Q: One leucine in a helix of the target has four side chains of the starting binder gathered around it. What are these two proteins?

A: The target is a DUF177 domain-containing protein from Acidobacteriota, possibly just one domain of it, and the other is a 66-residue helical minibinder. All structures and outcomes here are a model's predictions, plausible but never checked by measurement.

Q: So we begin with these.

Target: MIIELANIGPRPKAIDLIVRADDIDLDVDGTELKADVQFSGETVREDGKAHVRGTITAALTIDCTRCLEPIGESIEIAFDDIFVDPADAPSETEIAVDVEALDESIAEDGQVDLINVIREQILLALPEQRFCREDCKGLCPKCGSNRNLIDCKCEENEIDPRWAALKNFR

Starting binder: SIRIRKMIKRIKDIVKEHGGILTLDQLYALLEAAENILAMSNDYDEREQAFKIIKTLEFKIDKALQ

Predicted complex (target, then binder):
């Protein structure tokens, strides 16, 4: 869904969008959308600035960082972004960085790709680490068994001889 | 985190203190700082601010290299 900055006026325009999960590629290992993504929001021009704002509701599975079991996660993201077309800058020959531009989003060719914005917002809200439980034992480094479920009897009696020598030279 | 929010503010303050006129080396230094914030932060608001800074600095660096 493409929003033209030129069409954003002072009267708020409601946007209700259901984005099919197949149309959003998060491209993050161990993370998948469980359902279609809902966006409810608006476009409006306030004080000469083009706002795209609303709420994203998404349901995901995220693999446990330690044992890789999938965890159900629901996220709700509220955002209000100001979009600017770089071609509307006062001068393209001036390479100055406006401090206000650091808080704004870029709309190439005066266009906002709303599905891509939704994708980006989901990625920014994803936790770096997610654990199925606080004391998750994780996977055995030798056999890959889930140590929360089985005792694989793998022992840590094999030390690489190169590392054993380094241990003594600290 | 308070430390990360201070780092974000420092980036903006540096740009403001220089009147927005930065050398290419200074732009790369600020970009690296913003990228480190994005990598370290687990807070959505901090990550979103860093992301916007990254995108703006990348745009300005690309224009300077034309």
């Amino acid at each position: 869904m493409i929003i033209e900055l030129a069409n954003i006026g002072p009267r708020p325009k409601a946007i209700d969008l259901i984005v099919r999960a197949d149309d959003i590629d998060l491209d993050v290992d161990g993370t998948e959308l469980k359902a279609d993504v809902q966006f409810s929001g608006e476009t409006v021009r306030e004080d000469g600035k083009a706002h795209v704002r609303g709420t994203i509701t998404a349901a995901l599975t995220i693999d446990c960082t330690r044992c890789l079991e999938p965890i159900g996660e629901s996220i709700e993201i509220a955002f209000d972004d100001i979009f600017v077309d770089p071609a509307d800058a006062p001068s393209e020959t001036e390479i100055a960085v406006d401090v206000e531009a650091l808080d704004e989003s870029i709309a190439e060719d005066g266009q906002v790709d709303l599905i891509n914005v939704i994708r980006e917002q989901i990625l920014l809200a994803l936790p770096e680490q997610r654990f199925c439980r606080e004391d998750c034992k994780g996977l055995c480094p030798k056999c890959g068994s889930n140590r929360n479920l089985i005792d694989c009897k793998c022992e840590e009696n094999e030390i690489d001889p190169r590392w054993a020598a380094l241990k003594n030279f600290r | 985190s308070i430390r990360i929010r201070k780092m974000i503010k420092r980036i903006k303050d540096i740009v403001k203190e220089h009147g927005g006129i930065l050398t290419l080396d200074q732009l790369y230094a600020l970009l690296e700082a913003a990228e480190n914030i994005l990598a370290m932060s687990n807070d959505y608001d901090e990550r979103e601010q860093a992301f916007k800074i990254i995108k703006t600095l990348e745009f300005k660096i690309d224009k300077a290299l034309q």

Which residues are whose?

A: That leucine is Leu124. Every residue we name above 66 is the target's, and the rest are the binder's. Each design is made from, and compared with, the best so far, called the template.

Q: Ile53, in the binder's third helix, rests against target Leu102. Does binding survive methionine in place of Ile53 intact?

A: Yes, and it is predicted to improve, so this becomes the template. Met53 keeps the contact, while Leu57 now reaches Leu102 and Lys12 reaches Val99. An unbranched, flexible side chain may let its neighbors settle closer.

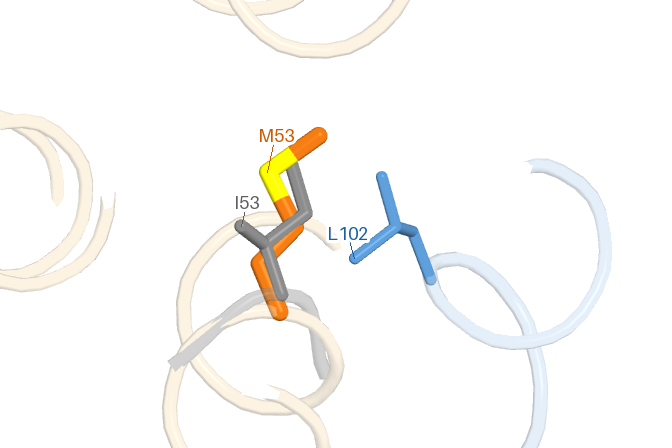
Methionine in place of Ile53 beside Leu102, with the old side chain gray, the new one orange and the target's residues blue. Here and below, any dashes link polar atoms that lie close in one sampled model; the discussion ignores those that don't recur across predictions.

Q: Phe51, in the same helix, lies against target Glu120 and Leu124. Would glycine in place of Phe51 improve, impair or maintain binding?

A: It likely impairs it severely, and the template stays. No reliable bound arrangement emerges. Glycine probably uncovers the leucine and loosens the binder's helix.

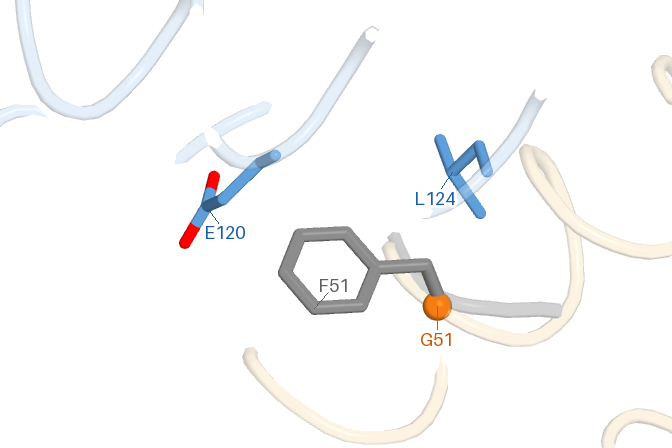
Glycine in place of Phe51, near target Glu120 and Leu124.

Q: What is the net effect of tryptophan in place of Gly20, glutamine in place of Phe51 and glutamine in place of Lys52? The loop glycine hydrogen-bonds to Val97, backbone to backbone, the ring covers Glu120 and Leu124, and the lysine forms a salt bridge with Asp81 and touches Asp103.

A: A large predicted loss, with no trustworthy complex. Losing the ring, the charge or the loop's flexibility could each be responsible.

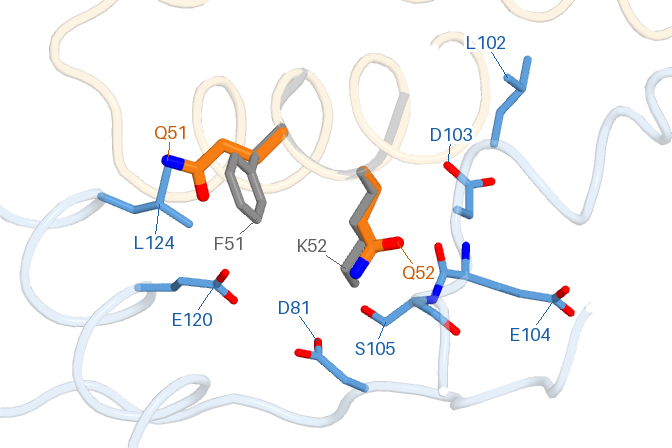
Glutamine in place of both Phe51 and Lys52, overlaid on the template's pose near target Asp81, Asp103, Glu120 and Leu124.

Q: Glu48, in the third helix, hydrogen-bonds to Gln121, touches Leu124 and sits near Asp81. Does binding survive serine in place of Glu48?

A: Yes, predicted binding improves, and the serine is carried forward. It only grazes Leu124, but Arg47 now leans on that leucine and Lys52 reaches Glu104. Removing a negative charge beside Asp81 seems worth more than the lost hydrogen bond.

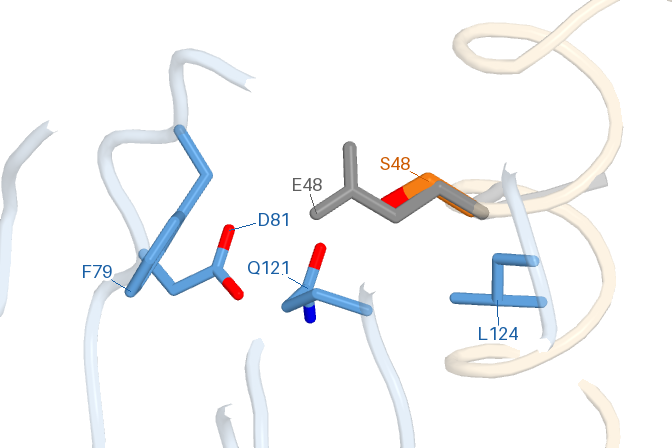
Serine in place of Glu48, near target Asp81, Gln121 and Leu124.

Q: Glu58, further along, has no lasting contact with the target. What is your estimate for glutamine in place of Glu58?

A: It likely maintains binding, and the template is unchanged. Glutamine makes no steady contact either, so this charge is probably too remote to matter.

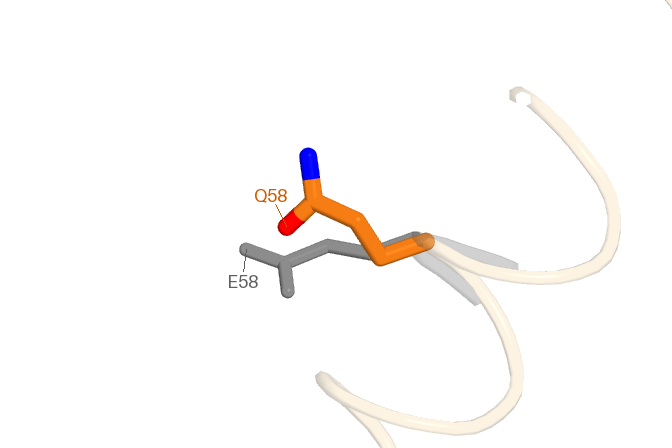
Glutamine in place of Glu58, with no target residue close enough to show.

Q: Take proline in place of Leu22, tyrosine in place of Leu38 and aspartate in place of Tyr44. Loop residue Leu22 meets Val97, and Leu38 in the second helix brushes Leu124. Tyr44 in the third covers Ile77, Leu124 and Ala125 and hydrogen-bonds to Gln121. What is the net effect?

A: A heavy predicted loss, with the binder's placement uncertain. Putting a charge on that nonpolar patch is a plausible cause, though proline could also distort the loop.

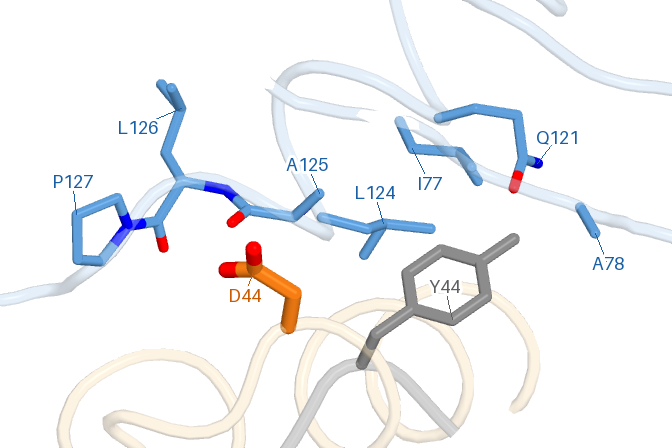
Aspartate in place of Tyr44, overlaid on the template's pose near target Ile77, Gln121, Leu124 and Ala125.

Q: Does binding survive glycine in place of Asn42, glutamine in place of Arg47 and valine in place of Phe51? The loop asparagine skims Glu128, the arginine touches Leu124 and hydrogen-bonds to its backbone, and the phenylalanine covers Glu120 and Leu124.

A: No, it is predicted to weaken sharply, leaving no dependable pose. Two side chains around Leu124 shrink at once, which may expose it, but the mutations cannot be separated.

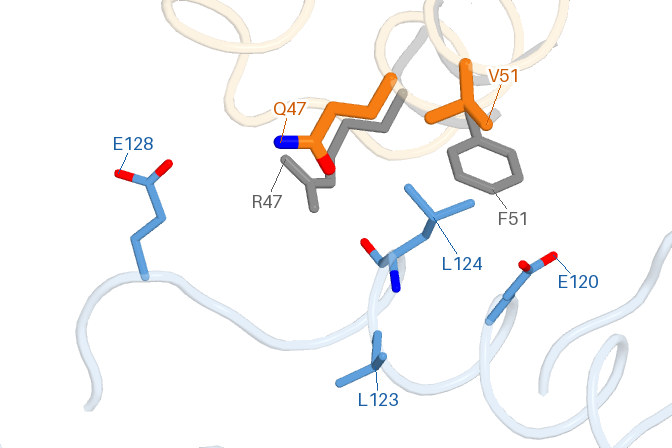
Glutamine in place of Arg47 and valine in place of Phe51, near target Glu120, Leu124 and Glu128.

Q: How would you judge phenylalanine in place of Arg47, valine in place of Thr56 and tyrosine in place of Leu57? Arg47 bonds to the backbone of Leu124, Thr56 to that of Ala101, and Thr56 and Leu57 both contact Leu102.

A: They likely impair binding greatly, and the model finds no convincing fit. Neither phenylalanine nor valine can supply those side-chain hydrogen bonds, and tyrosine may crowd Leu102.

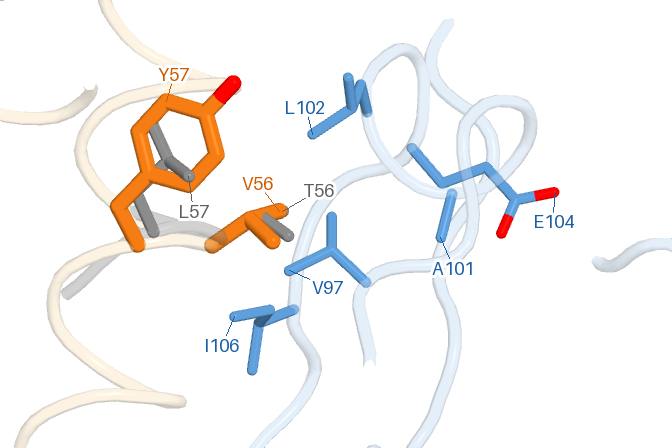
Valine in place of Thr56 and tyrosine in place of Leu57, near target Ala101 and Leu102.

Q: Ile21, in the binder's first loop, just brushes target Ala96. What is the net effect of leucine in place of Ile21?

A: A large predicted loss. Leu21 contacts Glu94 and Ala96, and Leu22 gains a backbone hydrogen bond to Ile95, while Lys60 leaves Val97 and Arg47 stops leaning on Leu124. These mixed changes do not explain so big a drop.

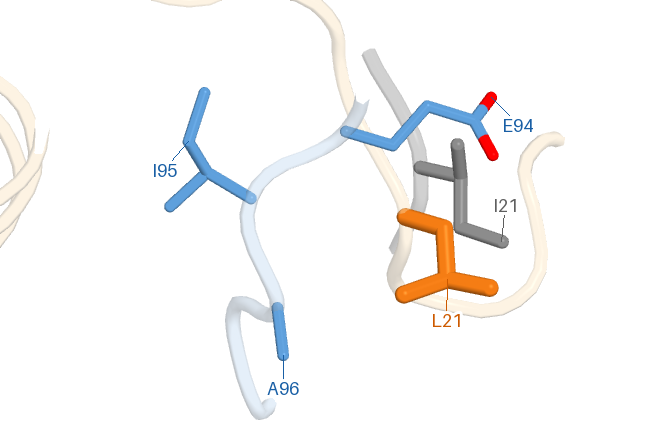
Leucine in place of Ile21, beside target Glu94, Ile95 and Ala96.

Q: Does binding survive arginine in place of Lys52, glutamine in place of Leu57 and glycine in place of Lys60? Lys52 pairs with Asp81, Leu57 meets Leu102, and Lys60 lies over Ala96 and Val97, hydrogen-bonding to the backbone of Glu94 and Ala96.

A: No, the predicted complex is far weaker and its geometry unreliable. Arginine keeps the charge, so the polar group beside Leu102 and the missing Lys60 side chain are likelier, though unproven, causes.

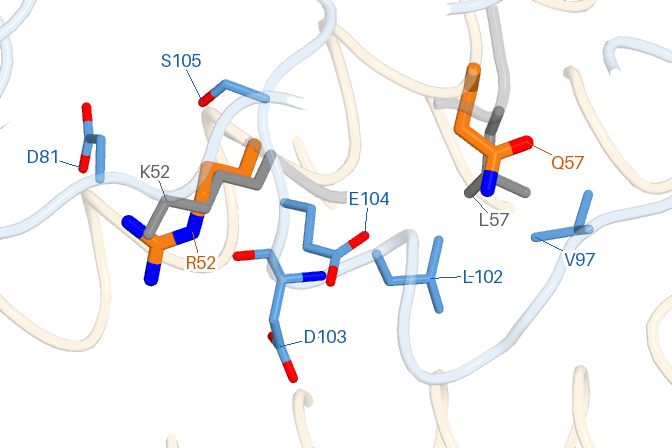
Arginine in place of Lys52 and glutamine in place of Leu57, near target Asp81, Leu102 and Asp103.

Q: Tyr28, in the second helix, makes no steady target contact. Would arginine in place of Tyr28 improve, impair or maintain binding?

A: It likely maintains it, so the template stands. Arginine finds no partner either, and a positive charge apparently offers little this far from the acidic target.

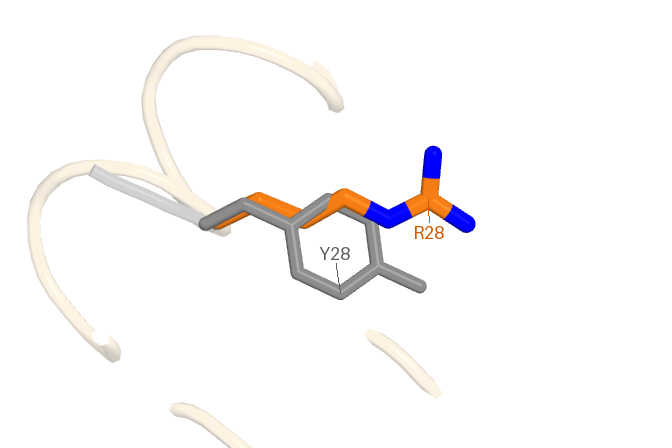
Arginine in place of Tyr28, with no target residue in range.

Q: Its neighbor Leu27 lightly touches target Val97. What does alanine in place of Leu27 do overall?

A: It gives a net loss in predicted binding. Ala27 only skims Ile95, and Arg47 loses its packing against Leu124, although Lys16, Ile21 and Leu22 gain contacts. The leucine may support the binder's own core more than the interface.

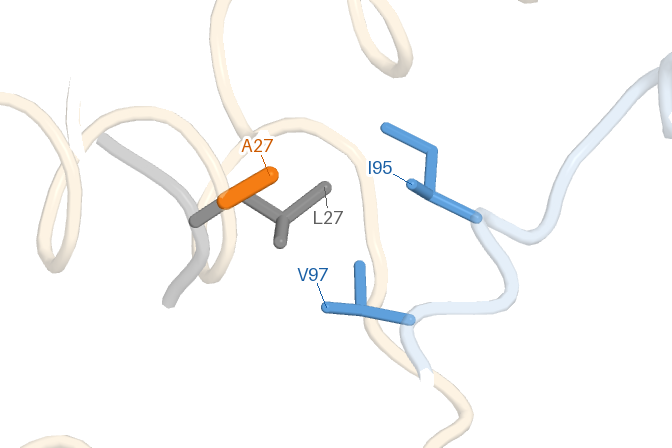
Alanine in place of Leu27, near target Ile95 and Val97.

Q: Does binding survive valine in place of Lys16, threonine in place of Asn42 and tyrosine in place of Phe59? Lys16 in the first helix grazes Val99, Asn42 grazes Glu128, and Phe59 in the third helix rests on Pro86 and Ile106.

A: Yes, it is predicted to improve, and all three join the template. Val16 sits against Val99, and Thr42 has no steady contact. Tyr59 keeps the ring's contacts and adds hydrogen bonds to the backbone of Ala87 and Asp88. Lys60 also reaches Asp88, and Leu22 bonds to the backbone of Ile95. The hydroxyl is an appealing explanation, but this design does not isolate it.

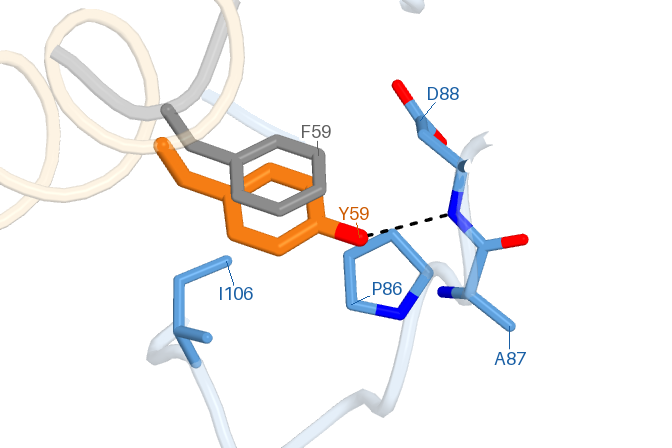
Tyrosine in place of Phe59, among target Pro86, Ala87, Asp88 and Ile106.

Q: What do you expect from glutamate in place of Ile11, tyrosine in place of Leu22 and tryptophan in place of Phe51? Ile11 in the first helix brushes Leu102, Leu22 holds Ile95 and Val97, and Phe51 covers Glu120 and Leu124.

A: They likely impair binding badly. Trp51 keeps both contacts and adds a hydrogen bond to Glu120, but Glu11 has no steady partner and Tyr22 loses the backbone bond to Ile95. Val15 and Val16 leave Val99, and Lys12 loses its salt bridge with Asp103. The first helix may have shifted, so tryptophan itself need not be the cause.

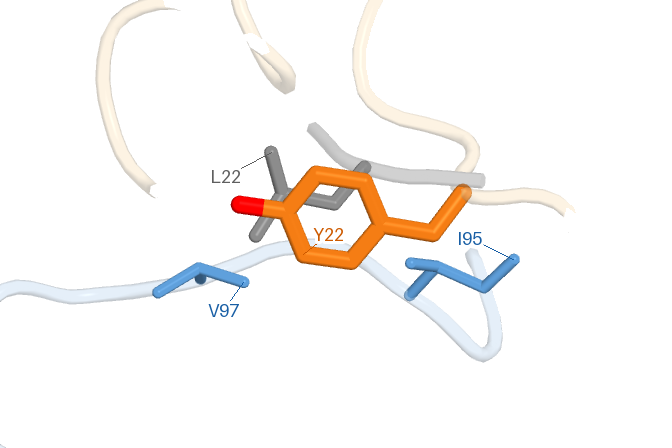
Tyrosine in place of Leu22, near target Ile95 and Val97.

Q: Tyr59 rests on Pro86, Asp88 and Ile106 and bonds to the target loop's backbone. What is the net effect of lysine in place of Tyr59?

A: A large predicted loss. Lys59 still touches Pro86 and Ile106 and gains a salt bridge with Glu108, but the backbone bonds vanish, as does the salt bridge from Lys60 to Asp88. An exposed ion pair seems a poor substitute for a fitted ring.

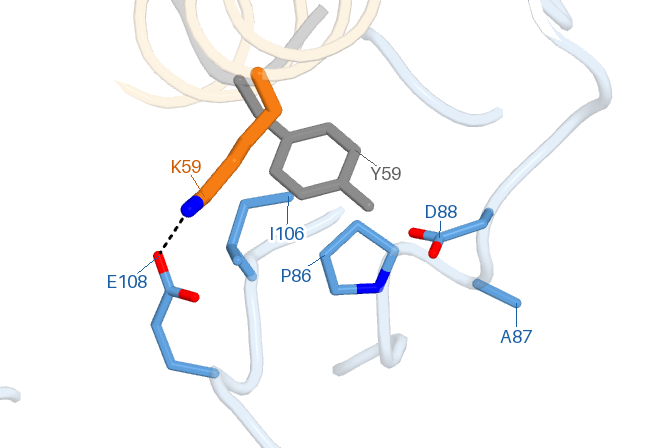
Lysine in place of Tyr59, near target Pro86, Asp88, Ile106 and Glu108.

Q: Does binding survive asparagine in place of Lys52, histidine in place of Tyr59 and serine in place of Ala64? Lys52 sits among Asp81, Asp103 and Glu104, Tyr59 holds the loop at Pro86, and Ala64, ending the third helix, touches Ile95.

A: No, it is predicted to weaken greatly, with no well-defined complex. The lost charge, the smaller ring and the added polarity could all contribute.

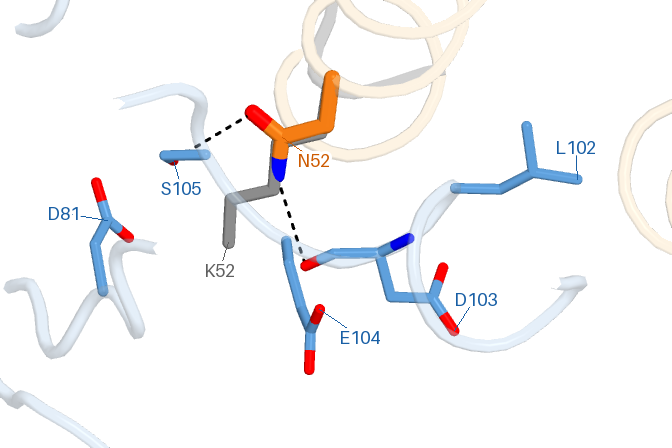
Asparagine in place of Lys52, near target Asp81, Asp103 and Glu104.

Q: Which design is best overall?

A: The template carrying Val16, Thr42, Ser48, Met53 and Tyr59. Its modelled interface is confident, and it is predicted to bind far better than the start.

Final binder: SIRIRKMIKRIKDIVVEHGGILTLDQLYALLEAAENILAMSTDYDERSQAFKMIKTLEYKIDKALQ

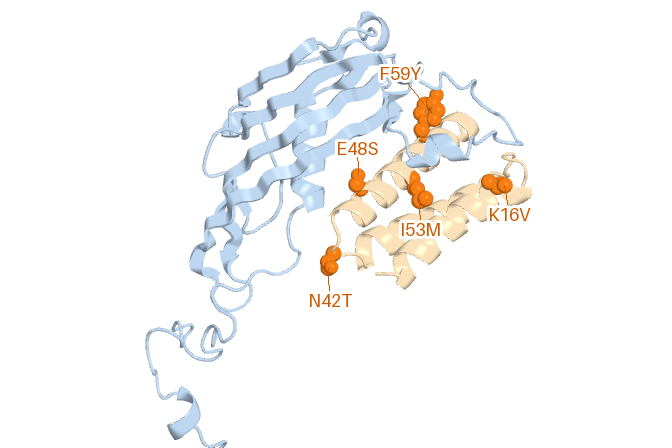
The final complex, with the target pale blue, the binder pale orange and the side chains that differ from the start as orange spheres.

Q: What does this target want from a binder?

A: The predictions favor nonpolar cover at three places. Around target Leu124, the binder uses aromatic rings at 44 and 51, with Arg47 bonding to the backbone. Over Val97, Val99 and Leu102, it uses valines at 15 and 16, methionine at 53 and leucine at 57, with Thr56 bonding to Ala101. Against Pro86 and Ile106, an aromatic ring at 59 is favored, with tyrosine in the best design.

Lysines at 12, 52 and 60 pair with target Asp103, Asp81 and Asp88, and a small neutral residue suits 48. The loop from 20 to 22 bonds to the target's backbone and is best left alone, while 28 and 58 appear tolerant. The predictions argue against a negative charge beside Asp81, leucine at 21, trimming Leu27 or Phe51, and trading the ring at 59 for a salt bridge.